# Shaping a nanobody against an E. coli alpha/beta fold hydrolase

A proline sits in a loop of this Escherichia coli alpha/beta fold hydrolase, offering a nonpolar ring and a backbone carbonyl. Beside it lie a beta strand and a helical face bearing aromatic side chains.

Target sequence: MRNNIENIDMKTQNKLSFSENGPYNNKHGFPPMFFLYNTTLGENFFERQISFFSYRYRTFSVSISNDTCGDTTCSHTENDLKHHGNRIIALADSMNIKKFIICCVSENSNIALNTGAIYHDRVCGIILIGASFLDKKKINIVNPQPIKTITQPVLLLYGEHENGSITYPSEKINSKIKHPRVVMIPDGDKPVNRKQYSFTNNVIQYWLNDYFC

Starting nanobody sequence: EVQLVESGGGLVQPGGSLRLSCAASGFSFSSFYWIHWVRRAPGKGEELVARIAPANGATYYADSVKGRFTISADISKNTAYLQMNSLRVEDTAVYYCARSPFIYDGGIPPGWFDHWGQGTLVTVSS

Folding the sequences together gives this model.
């Protein structure tokens, strides 16, 4: 059963919309999973993951805005990325969640990676979906001190057929992420979490077992 | 220790059929590896013939063998197979089984071969 809870407080502004599911086995001890979607992806983008993981894990579908300025030429500043991270942490705080995993498409990797770098004691793992994390421009962490060391486990998933010939993790990824796991989904098409959802879920579960059992 | 052992090669006439086997040990086909068939004809370089990811069943075939060859895997036997039909003289080669990961934890990049068998000879001649 999915719970649709809007966190609306008339004394605060611009709270994140979210829904919560699980754990339906009524057991605790695993970090909650935050699945970040935007209006382009839609609220059901991660439905196959939430359905699968909500049995054992507390799961959240969390809305994030497509941009902070509404212009496709607007680059994400340090303040923009910090704003997104602070709102995610405020949501976790409102739910008394100390540690959690972030999952998003790699087009939103800036938000996930910068939140993990700034809040390394809160974000205990990161899952990025899509080959765009291999683009040097899209792996731009704006907080220079923690940016060099993402010490949390990071899972990077992409489909074999994304962007034609797939480029492997760059030297820049390895210097910024200390525990990467990169998975090319065989015969996979973008977005692999929907088109190859069963295998994608198994890969994510395998990674969860290795790092969060 | 990871091992790949090929079998099933031999002499066959054009138009005939053979089935090659690749028995694996030291790892499970349920893990995250491609299993490849690669061939080397006399005096020529290596050609990727077919590959399978047993964990999800994904396959690939070279254009030269499409419609004639079929790759498959039996996870319970930890064995991959190459069914070769409508064989031609140009299919004459040593056929190797090779492994490559499609998961990377900071070691071998996906798509790189990390283990090879010793090969099995297929001769197609009239």
């Amino acid at each position: 059963m999915r719970n649709n809870i809007e966190n609306i407080d008339m004394k605060t502004q611009n709270k994140l919309s979210f829904s919560e599911n699980g754990p339906y086995n009524n057991k605790h001890g695993f970090p909650p999973m935050f699945f970040l979607y935007n209006t382009t992806l839609g609220e059901n983008f991660f439905e196959r993951q939430i359905s699968f993981f909500s049995y054992r894990y507390r799961t959240f579908s969390v809305s994030i805005s497509n941009d902070t300025c509404g212009d496709t030429t607007c680059s994400h500043t340090e303040n923009d990325l910090k704003h997104h991270g602070n709102r995610i942490i405020a949501l976790a705080d409102s739910m008394n969640i100390k540690k959690f995993i972030i999952c998003c498409v790699s087009e939103n990797s800036n938000i996930a990676l910068n939140t993990g770098a700034i809040y390394h004691d809160r974000v205990c793992g990161i899952i990025l979906i899509g080959a765009s994390f291999l683009d040097k421009k899209k792996i731009n962490i704006v907080n220079p001190q923690p940016i060099k060391t993402i010490t949390q486990p990071v899972l990077l998933l992409y489909g074999e057929h994304e962007n034609g010939s797939i480029t492997y993790p760059s030297e820049k990824i390895n210097s910024k992420i200390k525990h990467p796991r990169v998975v090319m989904i065989p015969d996979g098409d973008k977005p692999v979490n929907r088109k190859q959802y069963s295998f994608t879920n198994n890969v994510i579960q395998y990674w969860l077992n290795d790092y969060f059992c | 220790e990871v091992q790949l052992v090929e079998s099933g090669g031999g002499l066959v006439q054009p138009g005939g059929s053979l089935r090659l086997s690749c028995a694996a040990s030291g790892f499970s086909f349920s893990s995250f590896y491609w299993i490849h068939w690669v061939r080397r004809a006399p005096g020529k370089g290596e050609e990727l013939v077919a590959r399978i990811a047993p964990a999800n069943g994904a396959t690939y075939y070279a254009d030269s063998v499409k419609g004639r060859f079929t790759i498959s895997a039996d996870i319970s036997k930890n064995t991959a197979y190459l069914q070769m039909n409508s064989l031609r003289v140009e299919d004459t080669a040593v056929y190797y089984c090779a492994r490559s990961p499609f998961i990377y934890d900071g070691g071998i990049p996906p798509g790189w071969f990390d283990h090879w068998g010793q090969g099995t000879l297929v001769t197609v001649s009239s």

The target's proline is P186, its strand spans P180 to I185, and its helical face carries F199, V203 and Y206. Numbering runs sequentially along each chain and follows no antibody scheme. All structures and binding outcomes here are computational estimates, and none has been measured. Each mutant is built on, and compared with, the baseline, meaning the best design so far.

## 1. N56->F

What happens when a phenylalanine replaces the asparagine at binder position 56, in CDR2?

Result: N56->F is predicted to be damaging. N56 hydrogen bonds to the backbone of target P186 and rests against P186 and F199. The ring cannot make that bond and instead meets target F199, N202 and V203. The binder shifts, gaining some contacts but pulling its F32 off F199 and V203 and its A53 off P186. The baseline keeps N56.

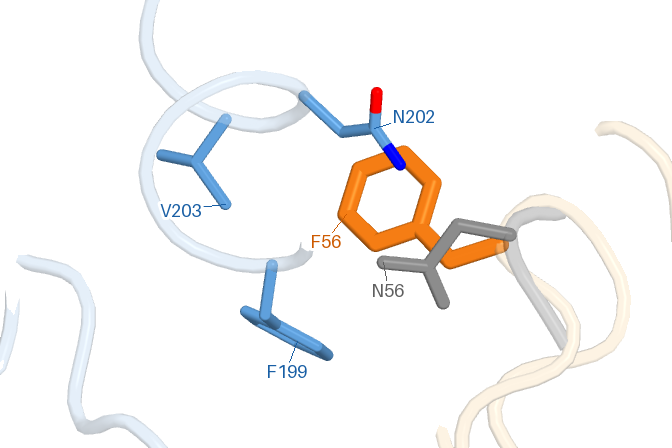
N56->F near target F199, N202 and V203, with the old binder laid onto the new pose, the old side chain gray, the new one orange and target residues blue. Only one of the repeated predictions is pictured each time, with dashes for its possible hydrogen bonds; the text counts only contacts that most of the models share.

## 2. A55->F

Binder A55, in CDR2, touches target F199. How does a second aromatic ring fare there?

Result: The prediction for A55->F is damaging. The alanine's methyl contact gives way to a complex that cannot be modelled reliably. The ring may need more room than the helical face leaves, and A55 stays.

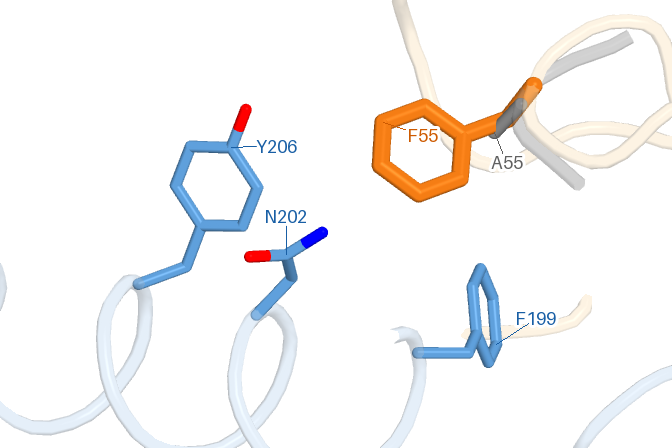
A55->F beside target F199, N202 and Y206.

## 3. P110->W

Binder P110, in CDR3, has no consistent target contact. What does tryptophan do in its place?

Result: P110->W is predicted to be severely damaging and is dropped. The mutant has no dependable binding arrangement, and direct contacts do not explain why. Proline may shape the loop, or the indole may be too bulky.

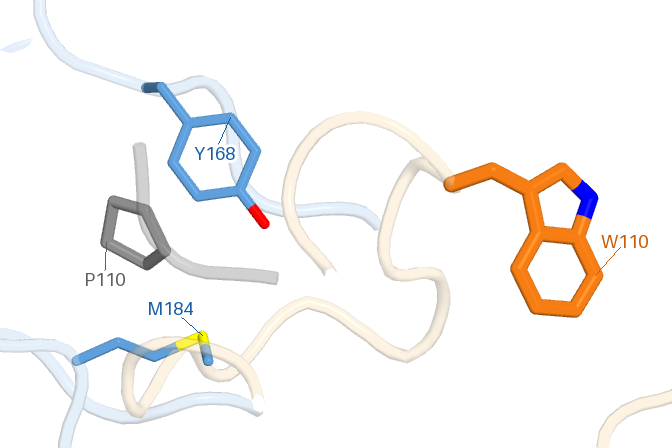
P110->W laid onto the earlier design's pose, near target Y168 and M184.

## 4. F32->K

Can lysine stand in for the binder's F32, in CDR1?

Result: Heavy damage is predicted for F32->K, so F32 remains. The phenylalanine lies against target F199, V203 and Y206, whereas the mutant cannot be placed with confidence. A charged tip probably suits this hydrophobic patch poorly.

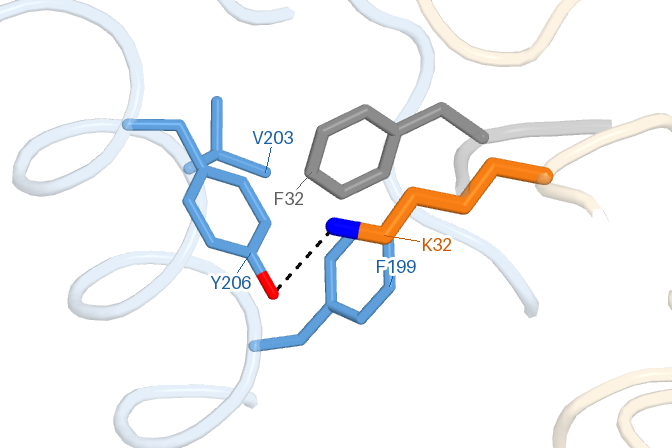
F32->K with target F199, V203 and Y206.

## 5. F32->M

What about methionine, flexible but nonpolar, at the same position?

Result: F32->M is predicted to be damaging, though less so than lysine. Again, no reliable pose replaces the ring's contacts with the helical face. Together, the two mutants suggest that nonpolar character helps and that a broad, rigid ring matters too. F32 is retained.

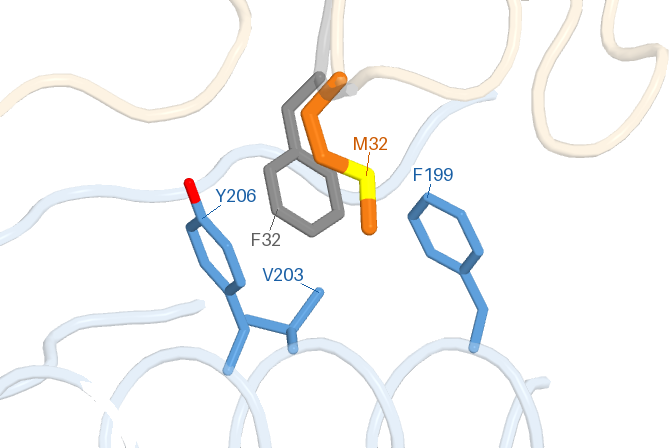
F32->M with target F199, V203 and Y206.

## 6. A53->L

Binder A53, in CDR2, sits against target P186. How does the larger leucine compare?

Result: A53->L comes out as strongly damaging in the prediction and is set aside. Where alanine meets the proline ring, leucine yields no settled complex, suggesting that space here is tight.

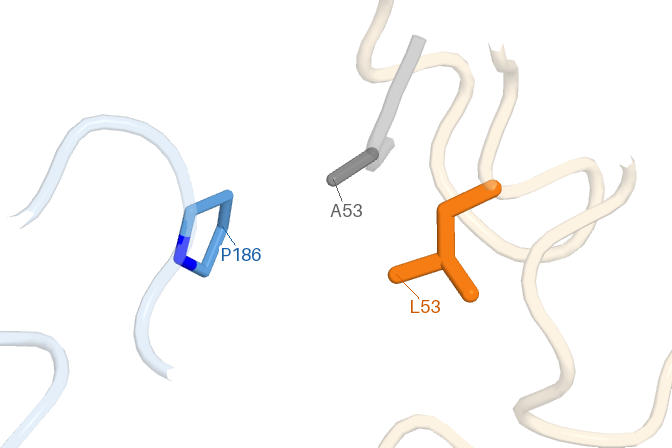
A53->L next to target P186.

## 7. A53->K

Does lysine, unbranched and charged, behave differently at position 53?

Result: A53->K is also predicted to be severely damaging, and A53 stays. No trustworthy arrangement takes over from alanine's contact with target P186. Since nonpolar and charged replacements both fare badly, size is the likely shared problem.

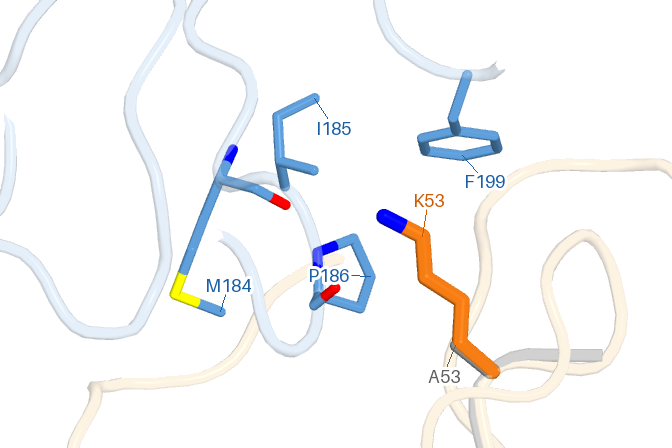
A53->K laid onto the earlier design's pose, among target M184, I185, P186 and F199.

## 8. W34->N

What follows when the binder's W34, in CDR1, shrinks to asparagine?

Result: W34->N is predicted to be tolerated. Tryptophan leans on target P186 while asparagine only grazes it, so that contact appears to contribute little. With no clear gain, the baseline keeps W34.

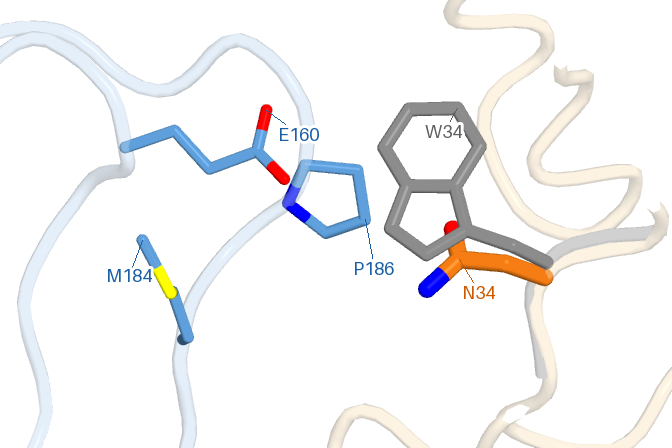
W34->N near target E160, M184 and P186.

## 9. N56->P

How does a compact, rigid proline do at binder position 56?

Result: A damaging effect is predicted for N56->P, which is not kept. Proline cannot donate asparagine's hydrogen bond to target P186, and the mutant's placement is uncertain. Both replacements at 56 remove that donor, a plausible common cause, though proline may also distort CDR2.

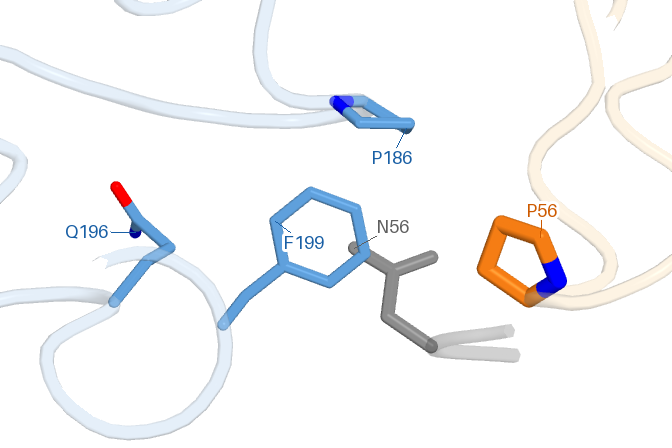
N56->P with target P186, Q196 and F199.

## 10. S28->T

Does adding a methyl group to the binder's S28, in CDR1, make a difference?

Result: S28->T is predicted to be neutral. Neither serine nor threonine makes lasting contact with the target, which fits the unchanged outcome. The baseline retains S28.

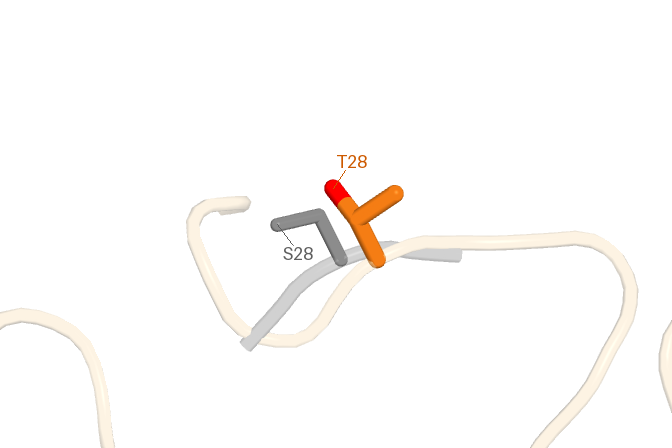
S28->T, with no target residue close enough to be drawn.

## 11. R51->V

What is the effect of exchanging the binder's R51, in CDR2, for valine?

Result: R51->V is predicted to be highly damaging. Arginine forms a salt bridge with E160 in a target loop, and the mutant finds no convincing pose. Valine has neither the reach nor the charge for that pairing, which probably anchors the binder. R51 stays.

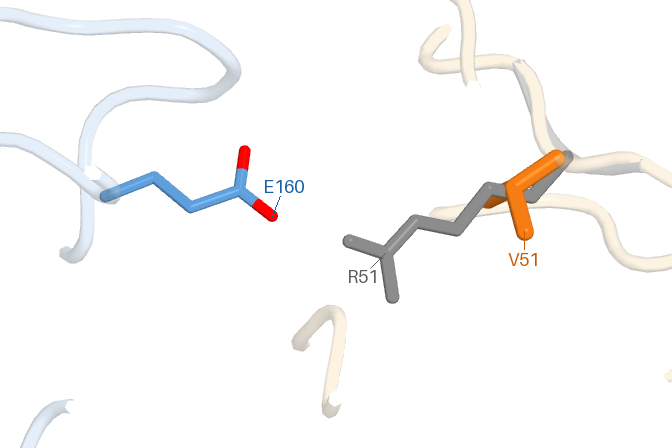
R51->V laid onto the earlier design's pose, opposite target E160.

## 12. Y104->W

Binder Y104, in CDR3, runs alongside the target strand. How does tryptophan compare?

Result: Y104->W is predicted to be advantageous and enters the baseline. Like tyrosine, tryptophan touches target V182 and shares a backbone hydrogen bond with it. It also reaches target P169, while binder F102 gains contact with target M184. The broader ring may seat CDR3 more snugly.

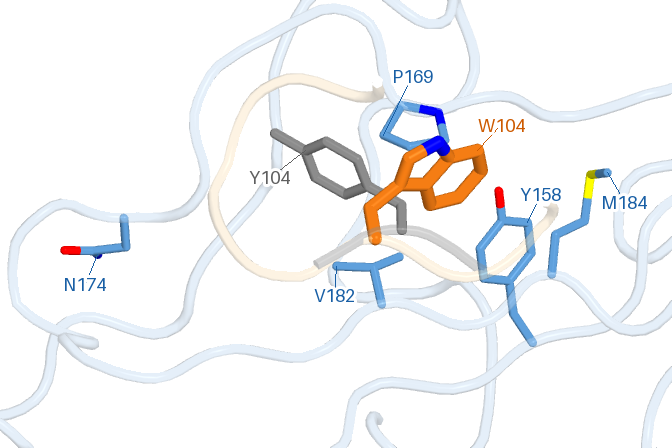
Y104->W among target Y158, P169, N174, V182 and M184.

## 13. I103->L

What changes when the binder's neighbouring I103 becomes its isomer, leucine?

Result: An advantage is predicted for I103->L, and it is carried forward. Both side chains meet target R181, V183 and Y206, and binder F32 actually loses contact with target V203. The contacts therefore do not explain the gain, although leucine's different branching may fit more comfortably.

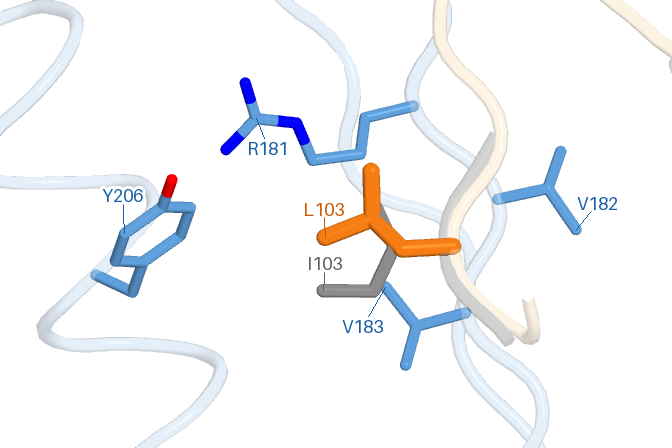
I103->L with target R181, V182, V183 and Y206.

## 14. F102->L

How does leucine fare one position earlier in CDR3, replacing F102?

Result: F102->L is predicted to be damaging. Phenylalanine spans target M184, P186 and F199. Leucine preserves the backbone hydrogen bond with M184 but nestles only against P186. Although binder F32 regains target V203, this apparently cannot make up for a ring that bridges strand, loop and helix. F102 remains.

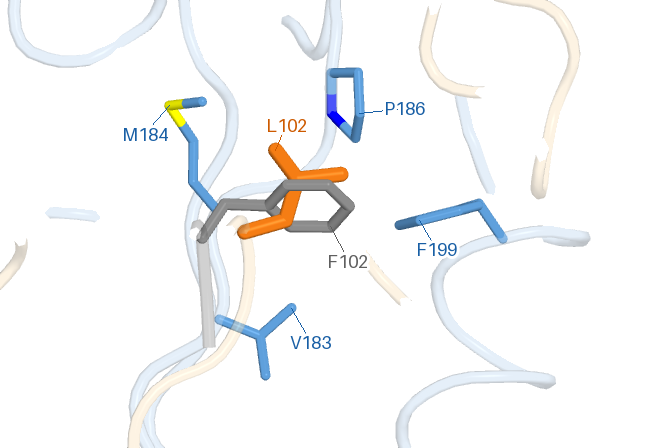
F102->L near target V183, M184, P186 and F199.

## 15. A58->I

Binder A58, in CDR2, also borders target P186. What does isoleucine do here?

Result: The prediction for A58->I is severely damaging, so A58 stays. Isoleucine still touches P186 and adds target D187, but binder N56 loses its hydrogen bond to the P186 backbone. The branched bulk may pry that bond apart, costing more than the added contact returns.

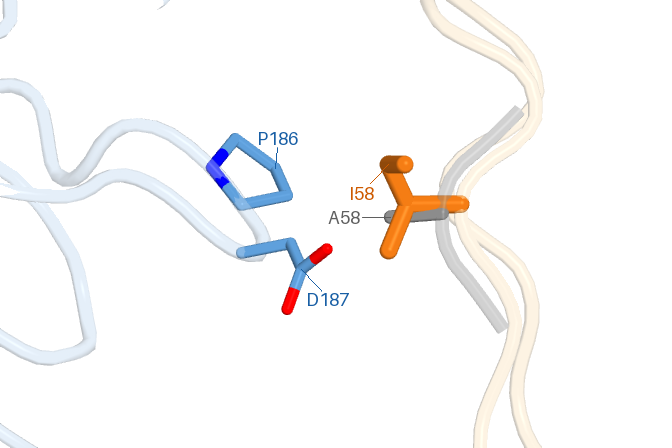
A58->I beside target P186 and D187.

## 16. A58->S

And what if position 58 takes a small, polar serine?

Result: A58->S is predicted to be tolerated. Serine maintains alanine's contact with target P186 and adds a hydrogen bond to its backbone, without a clear benefit. Stripping water from the hydroxyl may offset the bond. Small size seems to be what matters, and the baseline is unchanged.

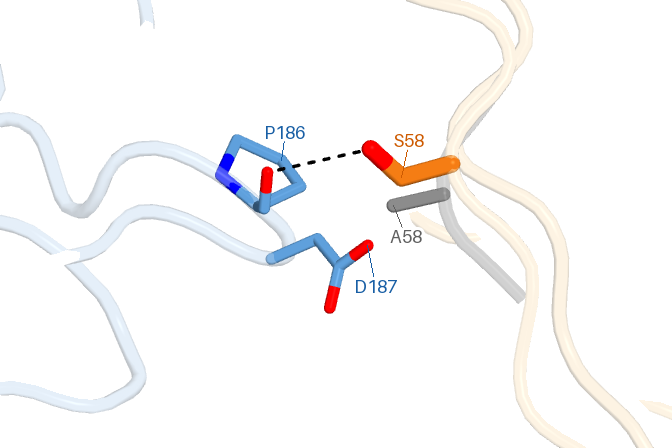
A58->S beside target P186 and D187.

## 17. I108->K

Binder I108, in CDR3, makes no persistent target contact. What happens when it becomes lysine?

Result: I108->K is predicted to be advantageous and joins the baseline. Lysine has no steady partner either, though binder W34 gains contact with target M184. The contacts offer little explanation, but a charged side chain may suit a position open to water better than a hydrophobic one.

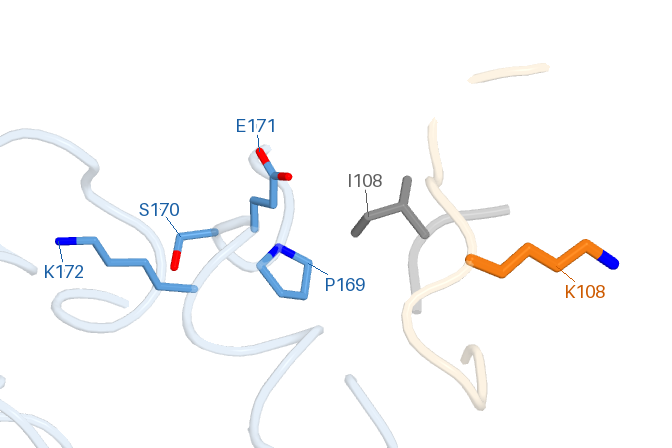
I108->K near target P169, S170, E171 and K172.

## The resulting design

The best design overall carries Y104->W + I103->L + I108->K and is predicted to bind far better than the start.

Final sequence: EVQLVESGGGLVQPGGSLRLSCAASGFSFSSFYWIHWVRRAPGKGEELVARIAPANGATYYADSVKGRFTISADISKNTAYLQMNSLRVEDTAVYYCARSPFLWDGGKPPGWFDHWGQGTLVTVSS

Its interface is modelled with confidence. Binder F102, W104 and G106 form backbone hydrogen bonds with target M184, V182 and P180, respectively, while binder P109 and P110 lie against target Y168. The earlier contact between binder W104 and target P169 is no longer seen.

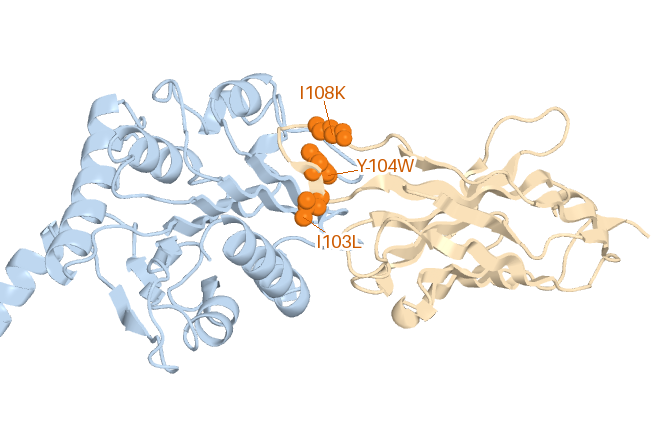
The whole final complex, with the target pale blue, the binder pale orange and the side chains that differ from the start as orange spheres.

## What this target wants from a binder

Along the target strand, the predictions favor a CDR3 that pairs backbone to backbone and presents phenylalanine at 102, leucine at 103 and tryptophan at 104. Further along that loop, they prefer lysine to isoleucine at 108 and proline to tryptophan at 110. The target's helical face is best matched by an aromatic ring at binder position 32 and a small side chain at 55.

Around target P186, the favored binder has small residues at 53 and 58 and an asparagine at 56 to donate a hydrogen bond. Binder R51 pairs with target E160, and binder D105 with target R181, although no mutant tests the latter. The predictions argue against adding bulk at 53, 55 or 58, removing the rings at 32 or 102, or giving up the polar contacts of R51 and N56.